# Fitting a nanobody to the helices of a STAS domain

A proline marks this binding site, presenting its rigid, nonpolar ring from a helical surface. The target is a STAS domain-containing protein from Ignavibacteriota, and the binder is a 118-residue nanobody.

Target sequence: MRAVIENFEKLLVNDIVIEVVNLTRATHNEADQLKKNLDASIENNEKKIIVDLSHCEFIDPTFLGVLVLALKSIAKIGGDIRLVKPDQTLKDLTGKNGTLNVFNIYESVNEAVKSFEIKGDQNYYLGNGAPLLI

Starting nanobody: EVQLVESGGGVVQPGGSLRLSCAASGFTFSDDVEAWYRQAAGIERELIASIILGELIIYVDSVKGRFTISRDNSENTMYLQMNSLRAEDTGLYYCARHDLDDLSLDYWGQGTLVTVSS

Structure prediction before any mutation:
């Protein structure tokens, strides 16, 4: 039996939702599913969302547009979407003049989880799936 | 209804410049992505440059530093300034608007032909 790798994987660490983007190329073809996932989280009043882009080597404008629109939506309920930075091939998106500067961006899932404060829970996962105990 | 009309294509020598225009009608600015695409013969349409939500600008690597996308909201027109043109820039250039509230709603212009040759 061979494993099926889902394009999107949802992890939950206490009240923090982690949306792992298992795509080398994140394009308009996959943007609808991202939108559905993020909209569902926001409708469920999930106010702490991390989108892990670390596997992405290409991101098209529609995929980015969905992320930015979701950021505006979650702000209305007092939440935030934070990112794990994409592959270094996309360094221009995360530099000081990059288009992703509207987000709080982190080097790893662990750093992004820590950014949401620790009052909820101390157990959570890295972007590579390894648990982190602090 | 929503209409997008490109203009400004033509024939130009390598190293030359062109400015494309995309006049829009029938919509107000909303949650959208506006973009320029290029289609060379025998190749699928490819993204060149985009404006996301009227603020965030993206270029593909092959045009970065040579092309500039811009928008004039008072004229309801998007532009693509193309400098240092190369033979591989030859193709049919389309402007597009992608709706972010309903991702099935795409609007395309008819295309304007750019030919870069000696």
């Amino acid at each position: 039996m061979r494993a099926v790798i889902e394009n999107f994987e949802k992890l939950l660490v206490n009240d923090i939702v982690i949306e792992v983007v298992n795509l080398t190329r994140a394009t308009h073809n996959e943007a609808d599913q991202l939108k559905k996932n993020l909209d569902a989280s926001i409708e469920n009043n999930e106010k702490k969302i991390i989108v892990d882009l670390s596997h992405c080597e290409f991101i098209d404008p529609t995929f980015l547009g969905v992320l930015v629109l979701a950021l505006k939506s979650i702000a209305k309920i007092g939440g935030d979407i934070r990112l794990v930075k994409p592959d270094q091939t996309l360094k221009d998106l995360t530099g000081k003049n990059g288009t992703l500067n509207v987000f709080n961006i982190y080097e790893s899932v662990n750093e992004a989880v820590k950014s949401f404060e620790i009052k909820g829970d101390q157990n959570y996962y890295l972007g590579n799936g390894a648990p982190l105990l602090i | 209804e929503v209409q997008l009309v490109e203009s400004g294509g033509g024939v130009v020598q390598p190293g030359g410049s062109l400015r494309l225009s995309c006049a829009a009608s029938g919509f107000t600015f909303s949650d959208d992505v506006e973009a320029w695409y290029r289609q060379a013969a025998g190749i699928e349409r490819e993204l060149i440059a985009s404006i996301i939500l009227g603020e965030l600008i993206i270029y593909v690597d092959s045009v970065k530093g040579r092309f500039t996308i811009s928008r004039d909201n008072s004229e309801n027109t998007m532009y693509l300034q193309m400098n240092s043109l190369r033979a591989e820039d030859t193709g049919l250039y389309y402007c597009a608007r992608h709706d972010l509230d309903d991702l099935s709603l795409d609007y395309w212009g008819q295309g304007t032909l750019v030919t870069v040759s000696s």

Every structure here is predicted, and every verdict on binding is computed from those structures rather than measured. Numbering runs sequentially along each chain, with no antibody scheme, and residues belong to the binder unless marked as the target's. The starting design is the current lead until a variant surpasses it.

## L56F

Is L56F harmful or helpful to the complex? Neither; it is predicted to be roughly neutral. In CDR2, leucine and phenylalanine both rest against target V68, T99 and V102. This largely nonpolar patch seems to accept a ring without rewarding it, and L56 stays.

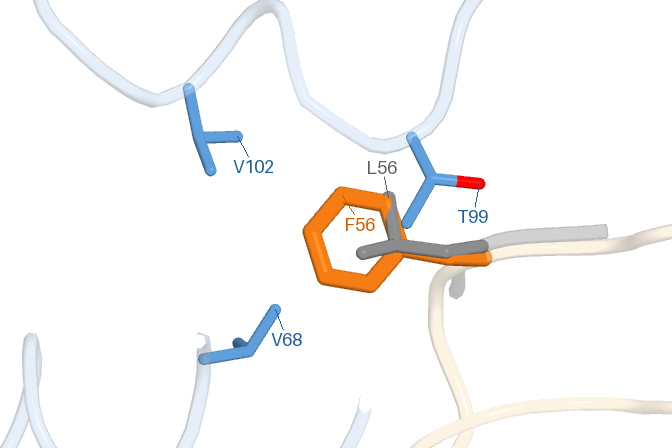
L56F beside target V68, T99 and V102, with the old side chain gray, the new one orange and target residues blue. Here and below, any dashes link polar atoms that lie close in one sampled model; some don't hold up in repeat predictions, and the text doesn't count them.

## S30E and D31N

Can you order S30E with D31N without worrying about losing binding? Yes, predicted binding improves, and this variant becomes the current lead. In CDR1, position 30 makes no lasting contact either way, but N31 reaches target L69, whereas D31 had no steady partner. A neutral amide may sit beside leucine more comfortably than a charge does, though the credit belongs to the pair.

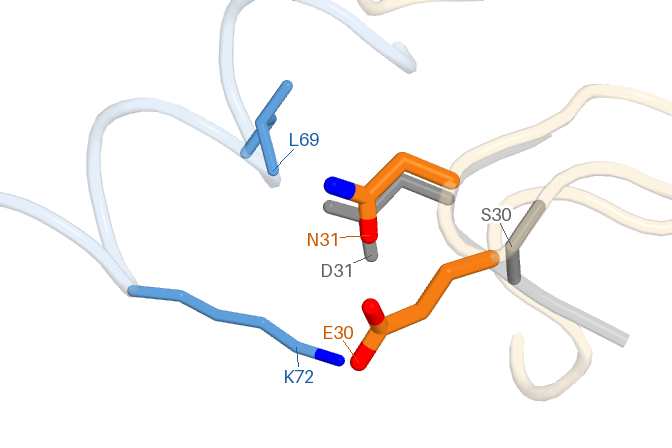
D31N and S30E, with target L69 and K72.

## L103M

Does L103M favour or disfavour binding? In the model, it does neither. Like leucine, methionine at this CDR3 position lies against target A31, D32, K35 and V66. Their similar size and oily character probably make them interchangeable here. The current lead keeps L103.

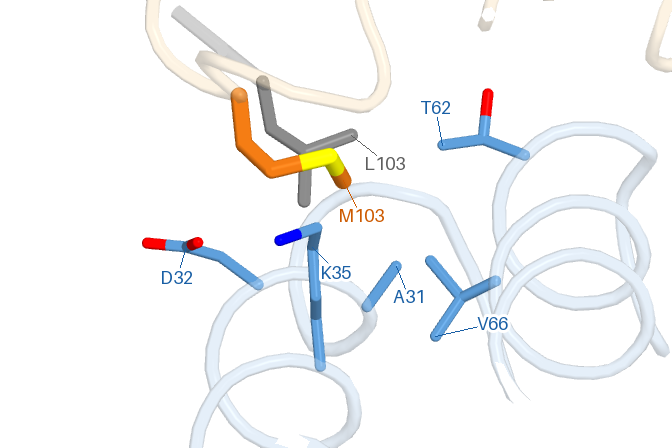
L103M among target A31, D32, K35, T62 and V66.

## N31I

What does N31I do to affinity? It lowers predicted affinity, so N31 remains. Both side chains touch target L69, and the contacts leave the drop unexplained. A nonpolar neighbour does not always call for a more hydrophobic partner.

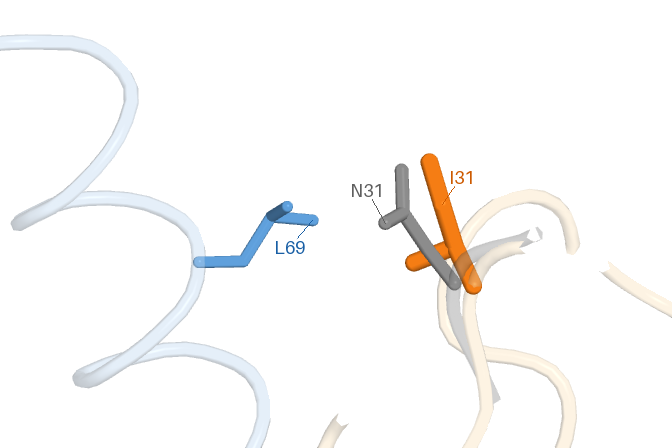
N31I next to target L69.

## E30D and D101S

Are E30D and D101S harmful or helpful together? Harmful, by prediction, and neither is kept. Position 30 still has no steady partner, while in CDR3, S101 gives up the aspartate's faint contact with target K35 and L69. I52 also shifts from target P61 to V68. Losing a weak attraction to the lysine may matter, but neither change is tested alone.

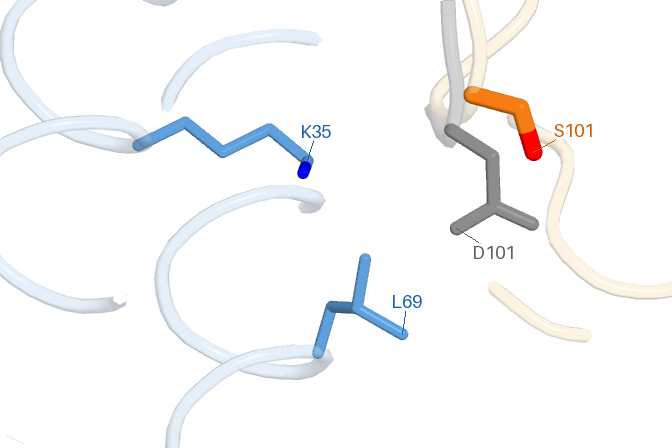
D101S with target K35 and L69.

## S50D and L100S

Can you order S50D with L100S and expect binding to survive? No, predicted binding falls sharply, and the pair is dropped. In the current lead, S50 of CDR2 meets target P61, and L100 of CDR3 covers target G65. The variant has no reliable modelled placement, so its contacts are unknown. Charge beside the proline and lost nonpolar cover over the glycine are both plausible costs.

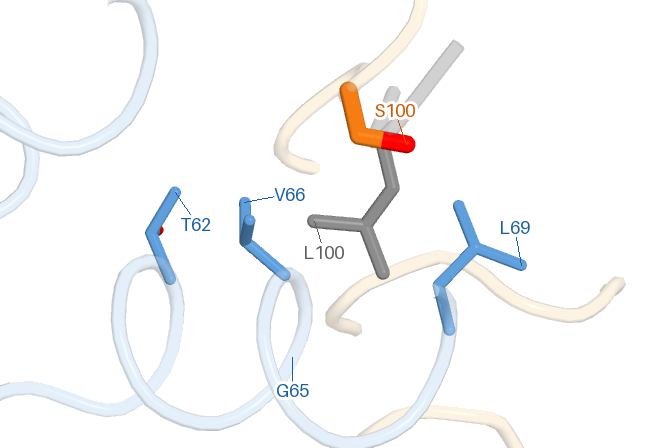
L100S laid onto the earlier design's pose, with target T62, G65, V66 and L69.

## H98Q

Does H98Q favour or disfavour binding? It favours predicted binding and joins the current lead. Histidine at this CDR3 position only grazes target T62, whereas glutamine settles against it. The slimmer, more flexible polar side chain probably fits the threonine better than a rigid ring.

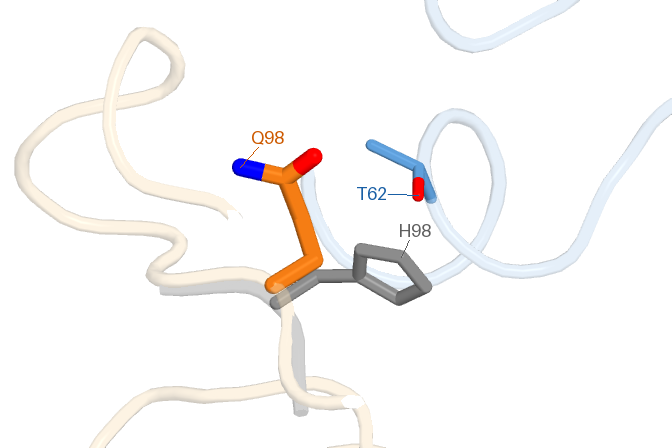
H98Q beside target T62.

## S50P

What does S50P do to affinity? It lowers computed affinity, so S50 stays. Proline still touches target P61, but I58 loses its own contact with that residue. Proline restricts the backbone and lacks an amide hydrogen, so it may distort the strand that helps position CDR2.

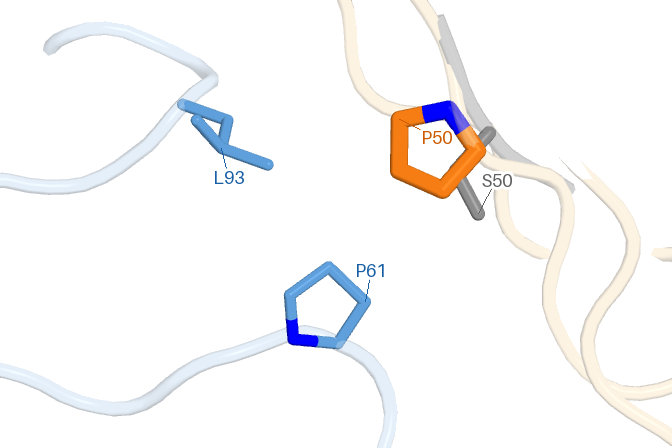
S50P near target P61 and L93, with the old binder laid onto the new pose.

## E55D and L103D

Do E55D and L103D harm or help the complex? They are predicted to harm it greatly, and both are discarded. Shortening E55 in CDR2 breaks its salt bridge to target K72. D103 trades leucine's packing for a negative charge near target D32, which likely repels it. L100 gains target L69, but I52 loses target P61 and L56 loses target V68. Either change could account for much of the damage.

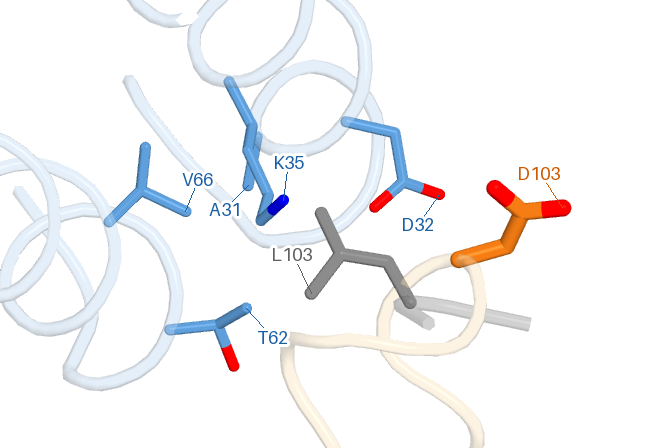
L103D among target A31, D32, K35, T62 and V66.

## V33F

Can you order V33F without risking binding? No, binding is expected to drop steeply, so V33 is retained. This CDR1 valine sits against target P61, and with phenylalanine the model finds no convincing arrangement of the complex. A broad, rigid ring may simply not fit.

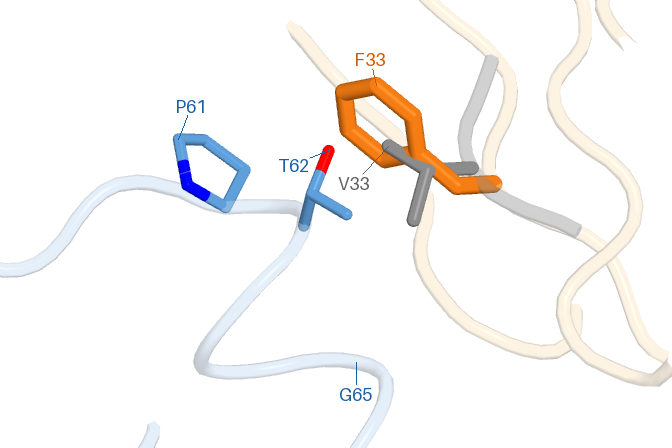
V33F with target P61, T62 and G65.

## L53F

Does L53F favour or disfavour binding? It disfavours modelled binding, and leucine stays. Phenylalanine keeps this CDR2 position's contacts with target V68 and L69 and adds target K72. Touching more need not mean fitting better: leucine's shape may suit this helix more closely.

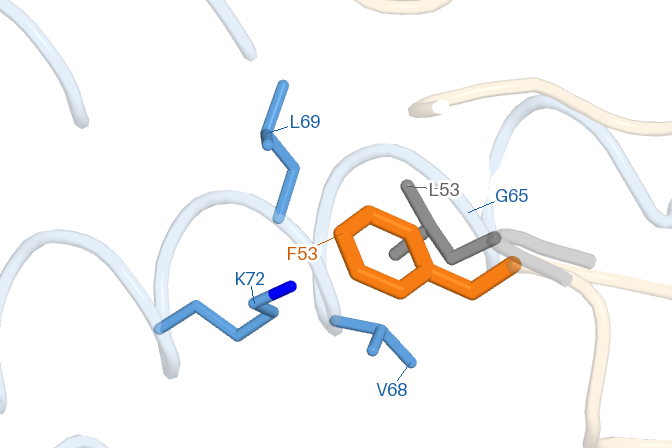
L53F against target G65, V68, L69 and K72.

## I57P and D106Y

What do I57P and D106Y do to affinity? They raise predicted affinity, and both enter the current lead. Neither original residue has a steady target contact. Afterwards, P57 in CDR2 just brushes target T99, and Y106 in CDR3 still has none.

Elsewhere, I52 exchanges target P61 for G65 and V68, and L100 gains target L69. The pair may work indirectly by adjusting how the loops sit, though their separate contributions are unknown.

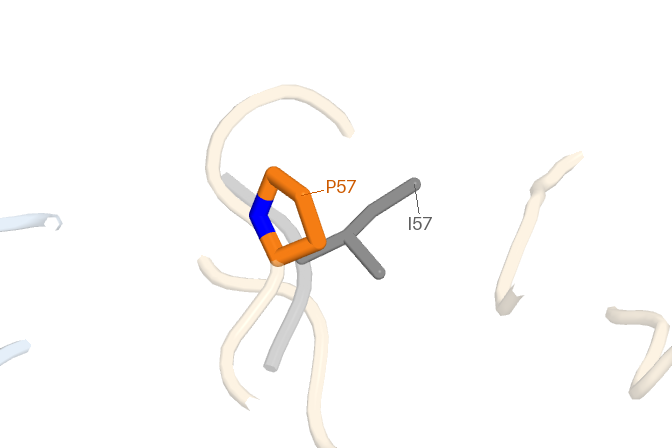
I57P, with no target residue close enough to be drawn.

## I52V and L53W

Are I52V and L53W harmful or helpful? Very harmful in the prediction, so neither carries forward. I52 spans target L64, G65 and V68, of which the shorter valine keeps only V68. W53 adds target K72 to leucine's contacts, while L100 loses target L69. Shrinking one side chain and enlarging its neighbour may spoil a close fit along the helix.

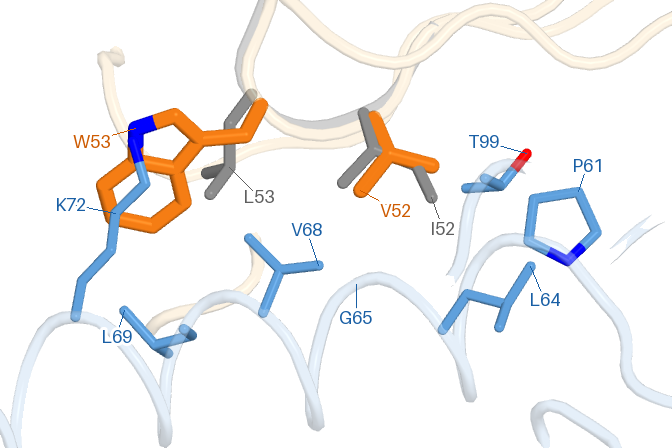
I52V and L53W with target residues including L64, G65, V68, L69 and K72.

## V33M

Can you order V33M without fear of losing binding? Yes, predicted binding holds steady, though the current lead keeps valine. Methionine maintains the contact with target P61. Meanwhile N31 gains a hydrogen bond to target K72, and L100 loses target L69. A flexible chain can probably bend into a space that excludes phenylalanine.

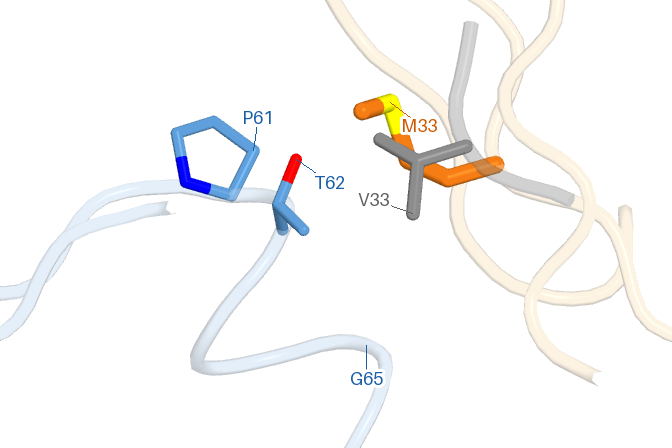
V33M with target P61, T62 and G65.

## L53H and L100F

Do L53H and L100F favour or disfavour binding? They strongly disfavour predicted binding, and both leucines stay. H53 touches target G65 and V68 and hydrogen-bonds to the glycine's backbone, while F100 lies on target T62, G65 and V66. Both positions let go of target L69, as does N31.

Q98 gains a hydrogen bond to target T62 and Y106 reaches target H28, but I52 loses target G65 and L103 loses target A31. The new hydrogen bonds apparently cannot repay the lost packing.

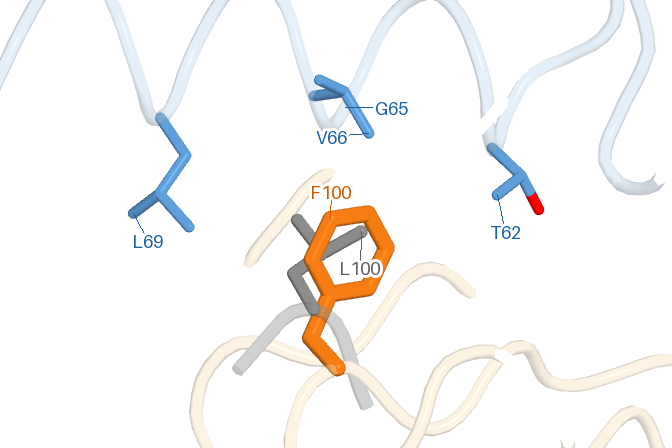
L100F with target T62, G65, V66 and L69.

## L53W and I58N

What do L53W and I58N do to affinity? They lower computed affinity greatly and are set aside. W53 leaves target V68 and L69 and touches only K72. In CDR2, I58 rests on target P61 and T99, whereas asparagine merely skims target L93 and T99. Weaker nonpolar packing at both positions is a likely cause.

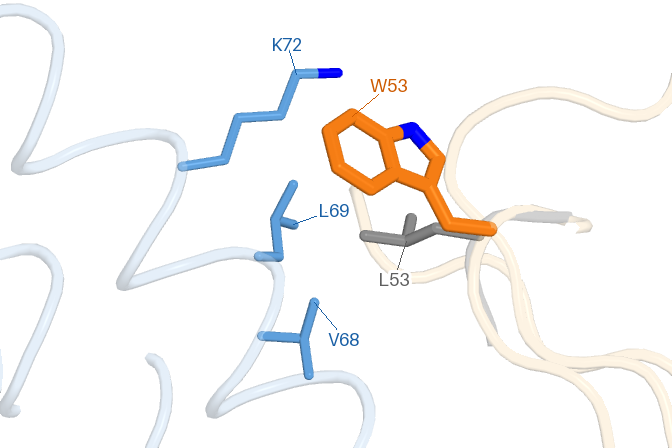
L53W with target V68, L69 and K72.

## What this target wants

The best design carries S30E, D31N, I57P, H98Q and D106Y. It is predicted to bind far better than the start, with a confidently modelled interface.

Final nanobody: EVQLVESGGGVVQPGGSLRLSCAASGFTFENDVEAWYRQAAGIERELIASIILGELPIYVDSVKGRFTISRDNSENTMYLQMNSLRAEDTGLYYCARQDLDDLSLYYWGQGTLVTVSS

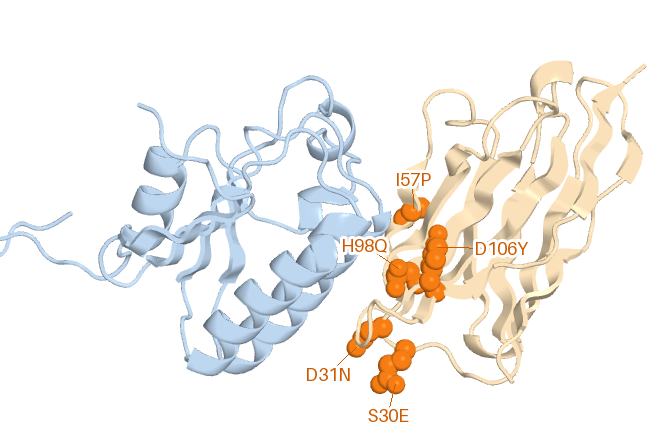
The whole final complex, with the target pale blue, the binder pale orange and side chains that differ from the start as orange spheres.

The predictions favour aliphatic side chains across the target's helices. I52, L53 and L100 together cover target L64, G65, V68 and L69. L56 reaches target V68, T99 and V102, and L103 lies against target A31, D32, K35 and V66. Phenylalanine is tolerated at 56, and methionine at 103.

Target P61 is cupped by V33, framework L47, S50 and I58. Here the models prefer valine or methionine at 33 and a small serine at 50. Neutral amides suit position 31, beside target L69, and position 98, beside target T62. Framework D61 remains near the like charge of target D92, an untested point.

The predictions argue against phenylalanine at 33 or 53, proline at 50 and isoleucine at 31. Paired changes also cast suspicion on aspartate at 50 or 103, other rings at 53, shorter side chains at 52 or 55, asparagine at 58, and replacing L100 or D101. Above all, they favour preserving close nonpolar packing over adding bulk or hydrogen bonds at its expense.